# Editing a helical minibinder against a PEP-CTERM protein

How can a small helical protein cover exposed aromatic rings while also satisfying the polar groups around them? This site posed that problem, with phenylalanines lying among aspartates, asparagines and loop backbone. The target was a PEP-CTERM protein-sorting domain-containing protein from Gammaproteobacteria, and the binder had 74 residues. All structures and binding effects described here were computed, not measured.

Target sequence: MKNKYKEFLIVALMLAGQHAYAATVSWDDVDYTAGLNDVFTLDIVGSDFSSNVDGGGVNILFDASVLNVLSVSIDGGYWDFFNDTGTINNGVGTVNGIMVNAFSSVIGDFTVASVEFQAIGTGVTDLTLNEFSLNPWASSGSLIDHNYINGSVTVSSVPVPAAAWLFGSALIGLAGIKRKK

Starting binder: NSFVSEEELEKRVAKLEKALARIELLIEKFGIEDEKVEEAVDKFLELLAENIDDESIRAEFIEKLKEIYLKAMQ

The predicted pose of the binder on its target:
């Protein structure tokens, strides 16, 4: 009886965890790989917003030795109230004060903003998202419970074809041994 | 005032109430003198004019906005 109650409680907690869908703000690709000097775009996206969204705001932090942000864009037809693409500071690695707001209905899954990066140094950087608290995520004036999921960008100095050529010569040598002759 | 169905009018009023609630929150966060609040209020007034032809309804929204400003100035 006592052990049975304990196992039932554990199962109930696991089921509650599986039902705990929270609205999230993240990237359309959370593990991106770029070559040095590449220009690429990643979208900040909202997911699983179960209530109509008035708007929201985010800040971005990144390693300024690895990436520059070239631009931020917001679809003003979708976010049709007032918006701000924020302030880019590539000296310290921030974009602060990205704001989106909607007059029309916004719910579920959506794009917040598109961020154009340039890979300026080799290495790995997080793309950290946090709340721009002056324009919070809300529904009819009430704050929405939500979570941020960070991204990551890996920048390589050696293009994959070039790296494959260097390692390929070693593999050809190994393949020659196996072919024997 | 008769170009829009009652159902459509109710939807427009609801959206304007949502926008007004957002402005009240922004005033709380930025303060009434902040440039972002001014931009939001200007956009709200534009949306109000575009969506509501009835002057009585527009006046109600203007009064609600004034009440928000007066409350924030205290």
């Amino acid at each position: 009886m006592k052990n049975k109650y304990k196992e039932f409680l554990i199962v109930a907690l696991m089921l509650a965890g599986q039902h705990a869908y929270a609205a999230t703000v993240s990237w359309d690709d959370v593990d991106y790989t770029a070559g040095l000097n590449d220009v690429f775009t990643l979208d900040i996206v909202g997911s699983d917003f179960s209530s109509n969204v008035d708007g929201g705001g985010v800040n971005i932090l990144f390693d300024a030795s690895v990436l520059n942000v070239l631009s931020v864009s917001i679809d003003g037809g979708y976010w049709d109230f007032f918006n701000d693409t924020g302030t880019i500071n590539n000296g310290v690695g921030t974009v602060n004060g990205i704001m989106v707001n909607a007059f029309s209905s916004v719910i579920g899954d959506f794009t917040v903003a598109s961020v154009e990066f340039q890979a300026i140094g080799t290495g790995v950087t997080d793309l950290t998202l946090n709340e721009f608290s002056l324009n919070p995520w809300a529904s009819s004036g009430s704050l929405i419970d939500h979570n941020y999921i960070n991204g990551s960008v890996t920048v390589s100095s050696v293009p994959v074809p070039a790296a494959a050529w260097l390692f390929g010569s070693a593999l050809i040598g190994l393949a020659g041994i196996k072919r024997k002759k | 005032n008769s170009f829009v169905s009652e159902e459509e009018l109710e939807k427009r009023v609801a959206k304007l109430e949502k926008a007004l609630a957002r402005i009240e929150l922004l005033i709380e966060k930025f303060g009434i003198e902040d440039e972002k609040v001014e931009e939001a209020v200007d956009k709200f007034l534009e949306l109000l004019a575009e969506n509501i032809d009835d002057e009585s309804i527009r006046a109600e929204f203007i009064e609600k906005l004034k009440e928000i400003y007066l409350k924030a100035m205290q």

The binder's first helix ran past the target's Phe103, Phe81 and Phe82 to the loop carrying Leu134 and Pro136. Its second helix returned along the same phenylalanines. Each edit was made to the running best, initially the starting binder.

## Phe30Lys

Introducing Phe30Lys brought a predicted decline in binding. On the first helix, Phe30 had covered the target's Met99, Phe132 and Leu134, whereas lysine only grazed Met99. The binder's Arg22 gained contact with Phe82, but this apparently did not repay the lost nonpolar packing.

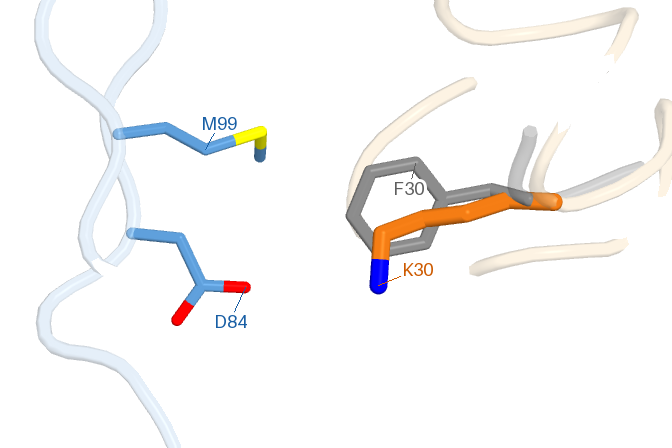
Phe30Lys near target Asp84 and Met99, with the old binder overlaid on the new pose; close-ups show the old side chain gray, the new one orange and target residues blue. These views use one predicted model apiece and draw its polar contacts as dashes; the text follows the consensus of the predictions, so the two can differ.

## Phe30Leu

With Phe30Leu, the binder was expected to bind worse. Leucine kept the target's Leu134 but lost Met99 and Phe132. A smaller hydrophobic group probably gave up coverage while offering nothing in exchange.

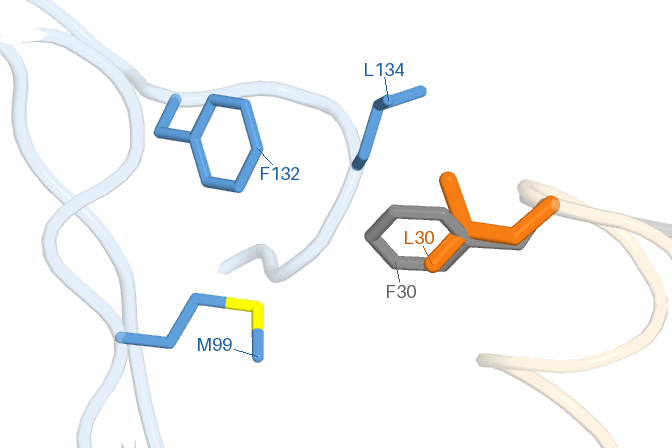
Phe30Leu with target Met99, Phe132 and Leu134.

## Asn51Leu

Against the running best, Asn51Leu was computed to be strongly negative for binding. Asn51, on the second helix, had rested against the target's Phe103; leucine made no lasting contact. The binder's Ala19 gained Phe103 while its distant Phe30 lost Phe132, suggesting a shift in seating. Placing a hydrophobic residue near a ring did not guarantee packing.

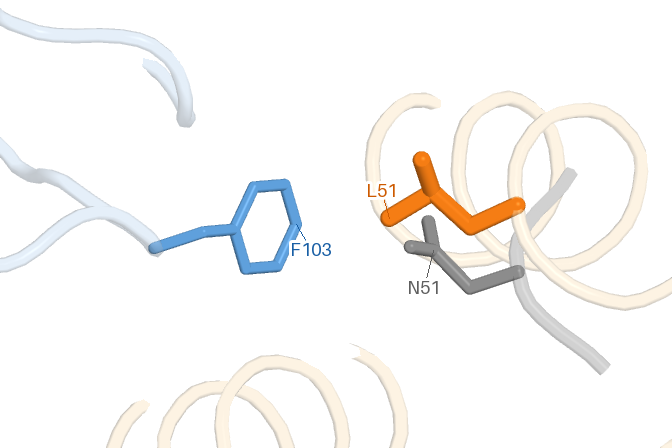
Asn51Leu with target Phe103.

## Leu26Trp

In this binder, Leu26Trp greatly reduced predicted binding. Leu26, on the first helix, had packed against the target's Phe82. The tryptophan design could not be placed reliably, so its contacts were uncertain, although the large indole may not have fitted the space.

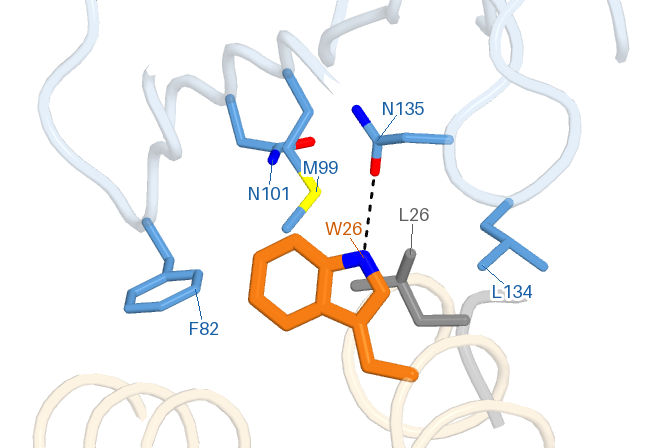
Leu26Trp with target Phe82, Met99, Asn101, Leu134 and Asn135.

## Lys29Val

For the Lys29Val variant, the modelled strength of binding shrank sharply. Both side chains touched the target's Leu134, but the neighbouring binder residue Phe30 lost Met99 and Phe132. Valine, branched close to the backbone and less suited to helices, may have disturbed this end of the first helix.

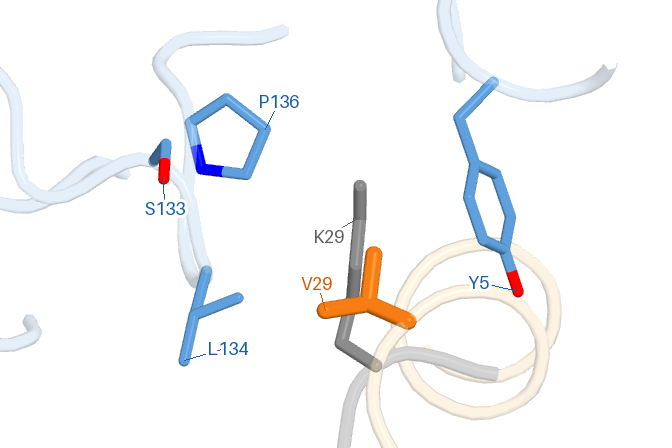
Lys29Val with target Tyr5, Ser133, Leu134 and Pro136.

## Val41Ala

The Val41Ala variant was built from the running best and was predicted to be the stronger binder. Neither side chain at this second-helix position made sustained contact with the target, although the binder's Lys18 gained a hydrogen bond to Asn52. Alanine may have stabilized the helix or eased packing within the binder, but the contacts did not establish a cause. This design became the running best.

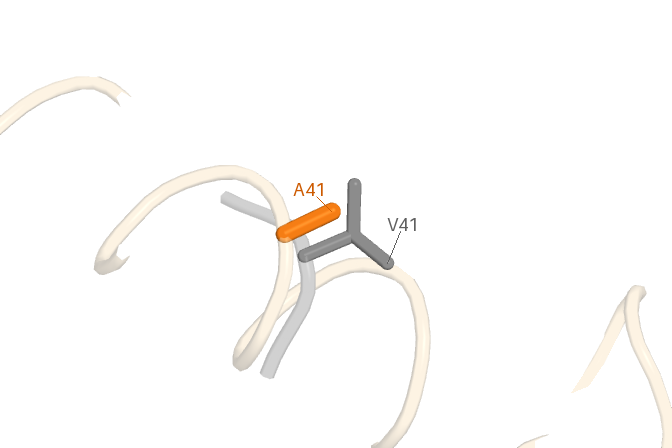
Val41Ala, with no target residue near enough to be drawn.

## Phe30Arg

Introducing Phe30Arg gave a predicted improvement in binding. Arginine gave up the target's Met99 and Phe132, but packed against Leu134 and hydrogen-bonded to its backbone. The binder's Ala21, Arg22 and Lys29 also gained contacts with Ser140, Asn135 and Pro136, respectively.

The backbone bond, which neither lysine nor leucine had made, plausibly drew the helix against this loop and outweighed the loss of the ring. Those earlier designs lacked Val41Ala, however, so the comparison was imperfect. The running best now carried both Val41Ala and Phe30Arg.

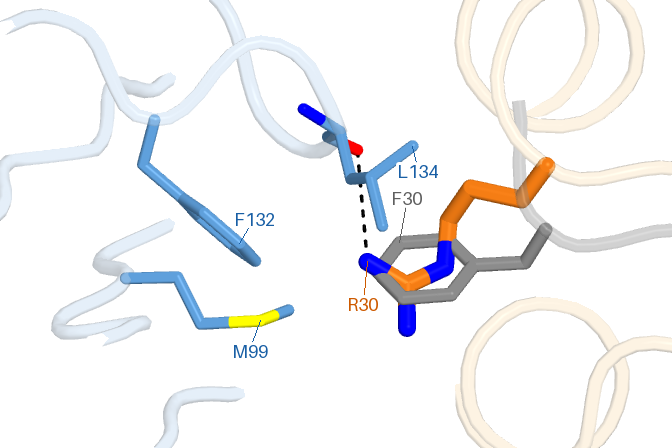
Phe30Arg with target Met99, Phe132 and Leu134.

## Ala40Gly

With Ala40Gly, the binder was expected to bind about equally well. Ala40, on the second helix, had packed against the target's Phe82, while glycine only brushed Phe81 and Phe82. The binder's Lys36 gained a hydrogen bond to the Asn83 backbone, and Arg22 lost its packing on Asn135. The methyl group seemed dispensable, but the running best was unchanged.

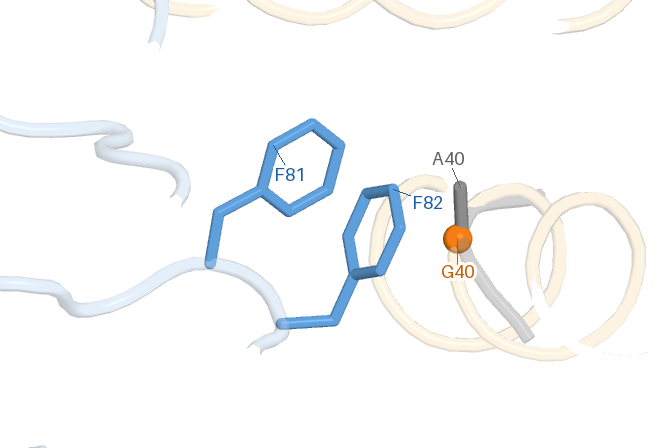
Ala40Gly with target Phe81 and Phe82.

## Arg22Lys

Compared with the running best, Arg22Lys was computed to be highly unfavorable. From the first helix, Arg22 had packed against the target's Asp54, Gly55, Phe81 and Asn135, hydrogen-bonding to Asn101 and the Pro136 backbone. Lysine bonded to Asn101 and Asn135 and touched Phe82, but lost Gly55 and Pro136. The binder's Lys18 also lost its hold on Asn52 and Val53. Charge alone was apparently insufficient: arginine's broad, flat guanidinium group can bridge partners that a single amine cannot.

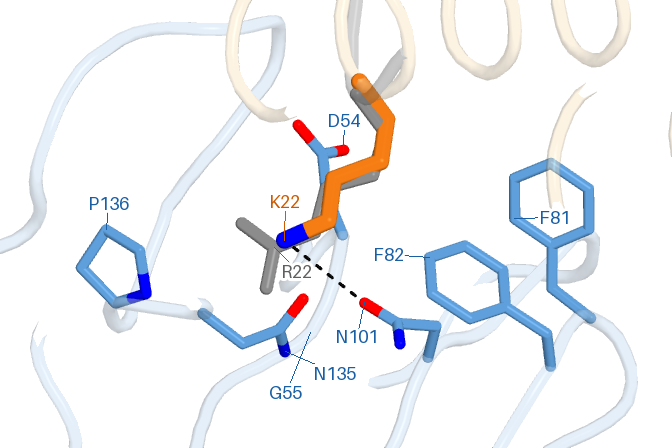
Arg22Lys with target Asp54, Gly55, Phe81, Phe82, Asn101, Asn135 and Pro136.

## Leu47Met

In this binder, Leu47Met left predicted binding essentially unaltered. Leu47, on the second helix, had touched the target's Phe81 and Phe103; methionine kept only Phe103. The binder's Leu16 and Asn51 lost Phe103, while Ala19 gained it and Ala40 gained Phe81. Nonpolar packing seemed merely redistributed, and leucine was retained.

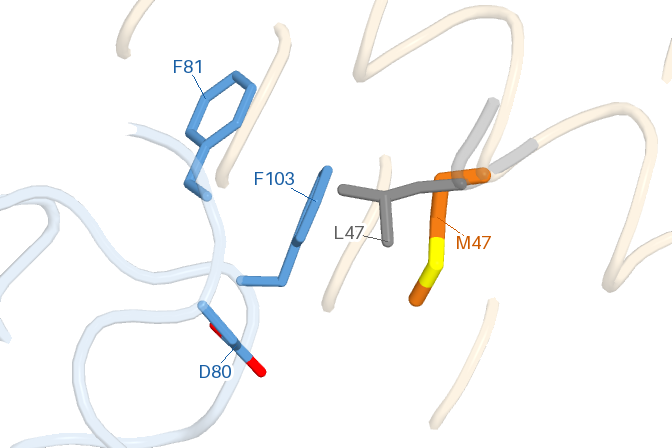
Leu47Met with target Asp80, Phe81 and Phe103.

## Leu26Lys

For the Leu26Lys variant, the modelled strength of binding fell steeply. In the running best, Leu26 packed against the target's Phe82 and Asn135. Lysine made no stable contact, and the binder adopted a different pose. A charged amine was probably costly to bury beside the ring.

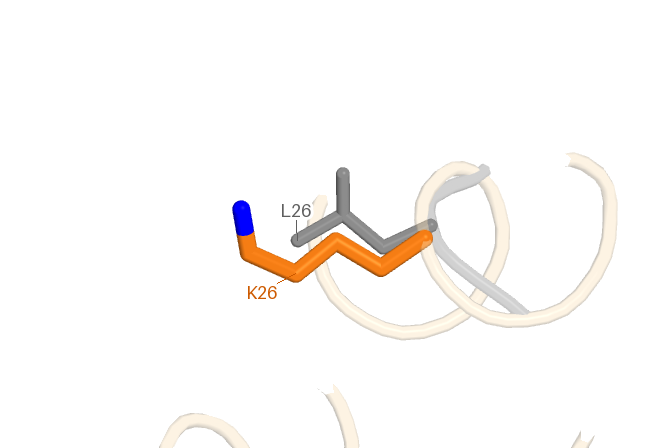
Leu26Lys, with the old binder overlaid on the new pose and no target residue near enough to be drawn.

## Lys15Trp

The Lys15Trp variant, built from the running best, was predicted to be much the weaker binder. Tryptophan kept this first-helix position's contact with the target's Phe103 and added Ser104. One turn away, however, the binder's Lys18 lost its hydrogen bonds to Asn52 and the Val53 backbone. The bulky ring may have gained local packing at the expense of those polar contacts.

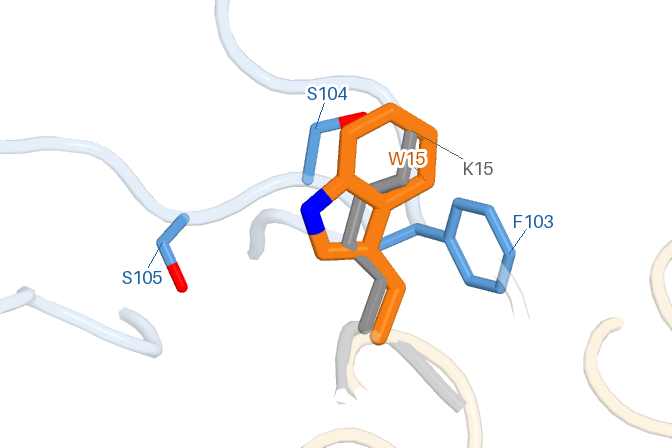
Lys15Trp with target Phe103, Ser104 and Ser105.

## Phe44Leu

Introducing Phe44Leu produced no appreciable shift in predicted binding. Phe44, on the second helix, had packed against the target's Phe81, which leucine scarcely reached. Several other binder residues also covered that ring, perhaps making this contact redundant. The edit was not carried forward.

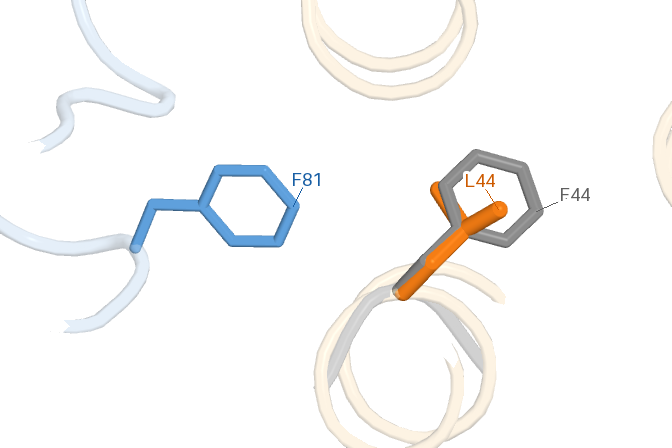
Phe44Leu with target Phe81.

## Ala40Leu

With Ala40Leu, the binder was expected to bind worse. Leucine still touched the target's Phe82, but the binder's Leu26 lost that ring. Its Lys36 traded packing on Asp84 for Phe82, and Arg22 lost its packing on Asn135. Since glycine had been tolerated, the likely problem was bulk that crowded out useful neighbours.

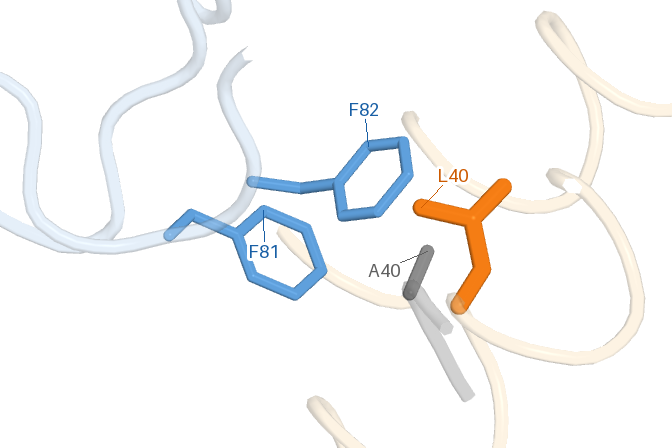
Ala40Leu with target Phe81 and Phe82.

## Lys43Arg

Against the running best, Lys43Arg was computed to be roughly neutral for binding. Arginine preserved this second-helix position's packing on the target's Phe81 and added hydrogen bonds to the backbone of Asp80 and Phe81. Those bonds may simply have replaced bonds to water. Lysine stayed.

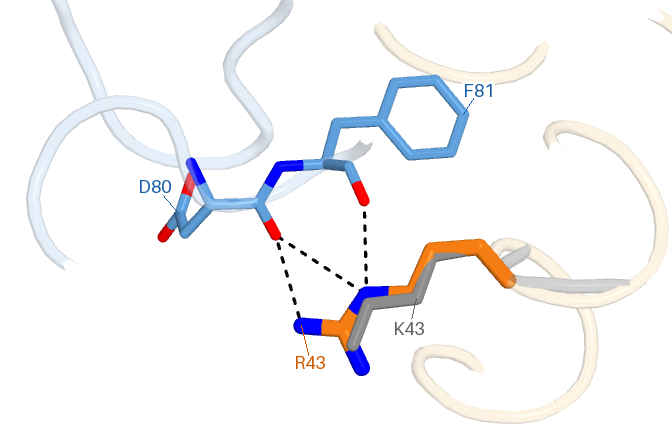
Lys43Arg with target Asp80 and Phe81.

## Leu26Ala

In this binder, Leu26Ala severely reduced predicted binding. Alanine lost leucine's contacts with the target's Phe82 and Asn135, and the pose changed. Taken with the tryptophan and lysine designs, this suggested that the position needed both nonpolar character and intermediate size.

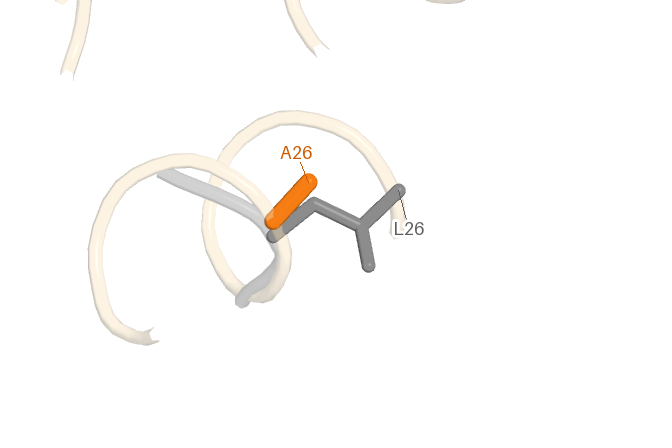
Leu26Ala, with the old binder overlaid on the new pose and no target residue near enough to be drawn.

## What the target wanted from a binder

The best design overall combined Val41Ala and Phe30Arg. It was predicted to bind far better than the starting binder, and its interface was modelled with confidence.

Final binder: NSFVSEEELEKRVAKLEKALARIELLIEKRGIEDEKVEEAADKFLELLAENIDDESIRAEFIEKLKEIYLKAMQ

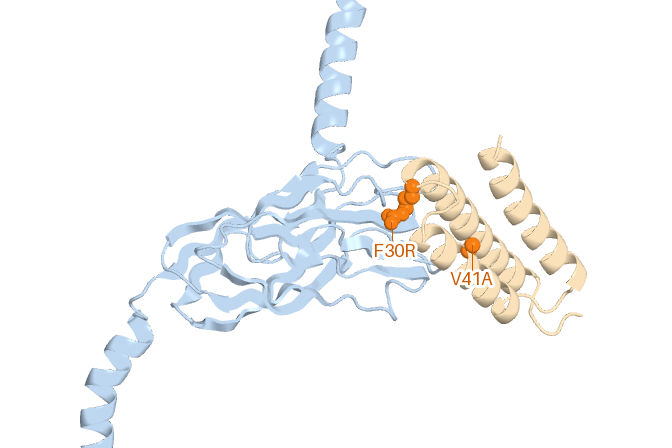
The final complex, with the target pale blue, the binder pale orange and the side chains at edited positions 30 and 41 as orange spheres.

The predictions favored two anchors on the binder's first helix: arginine at 22, bridging the target's Asn101 and Pro136, and leucine at 26, fitted against Phe82 and Asn135. They also favored arginine at 30, bonded to the Leu134 backbone. Lys18 was never edited, but its bond to the target's Asn52 appeared in one improved design and vanished in two much poorer ones.

On the second helix, the predictions favored a small residue at 40 and alanine over valine at 41. Positions 43, 44 and 47, around the target's Phe81 and Phe103, each tolerated a conservative replacement without a clear gain.

The predictions argued against shortening Arg22 to lysine, against making position 26 bulky, tiny or charged, and against hydrophobic replacements for Lys15, Lys29 and Asn51 of the kinds tried. Added bulk or an extra hydrogen bond was no assurance of better predicted binding, because an edit's effect on its neighbours could matter as much as its own contacts.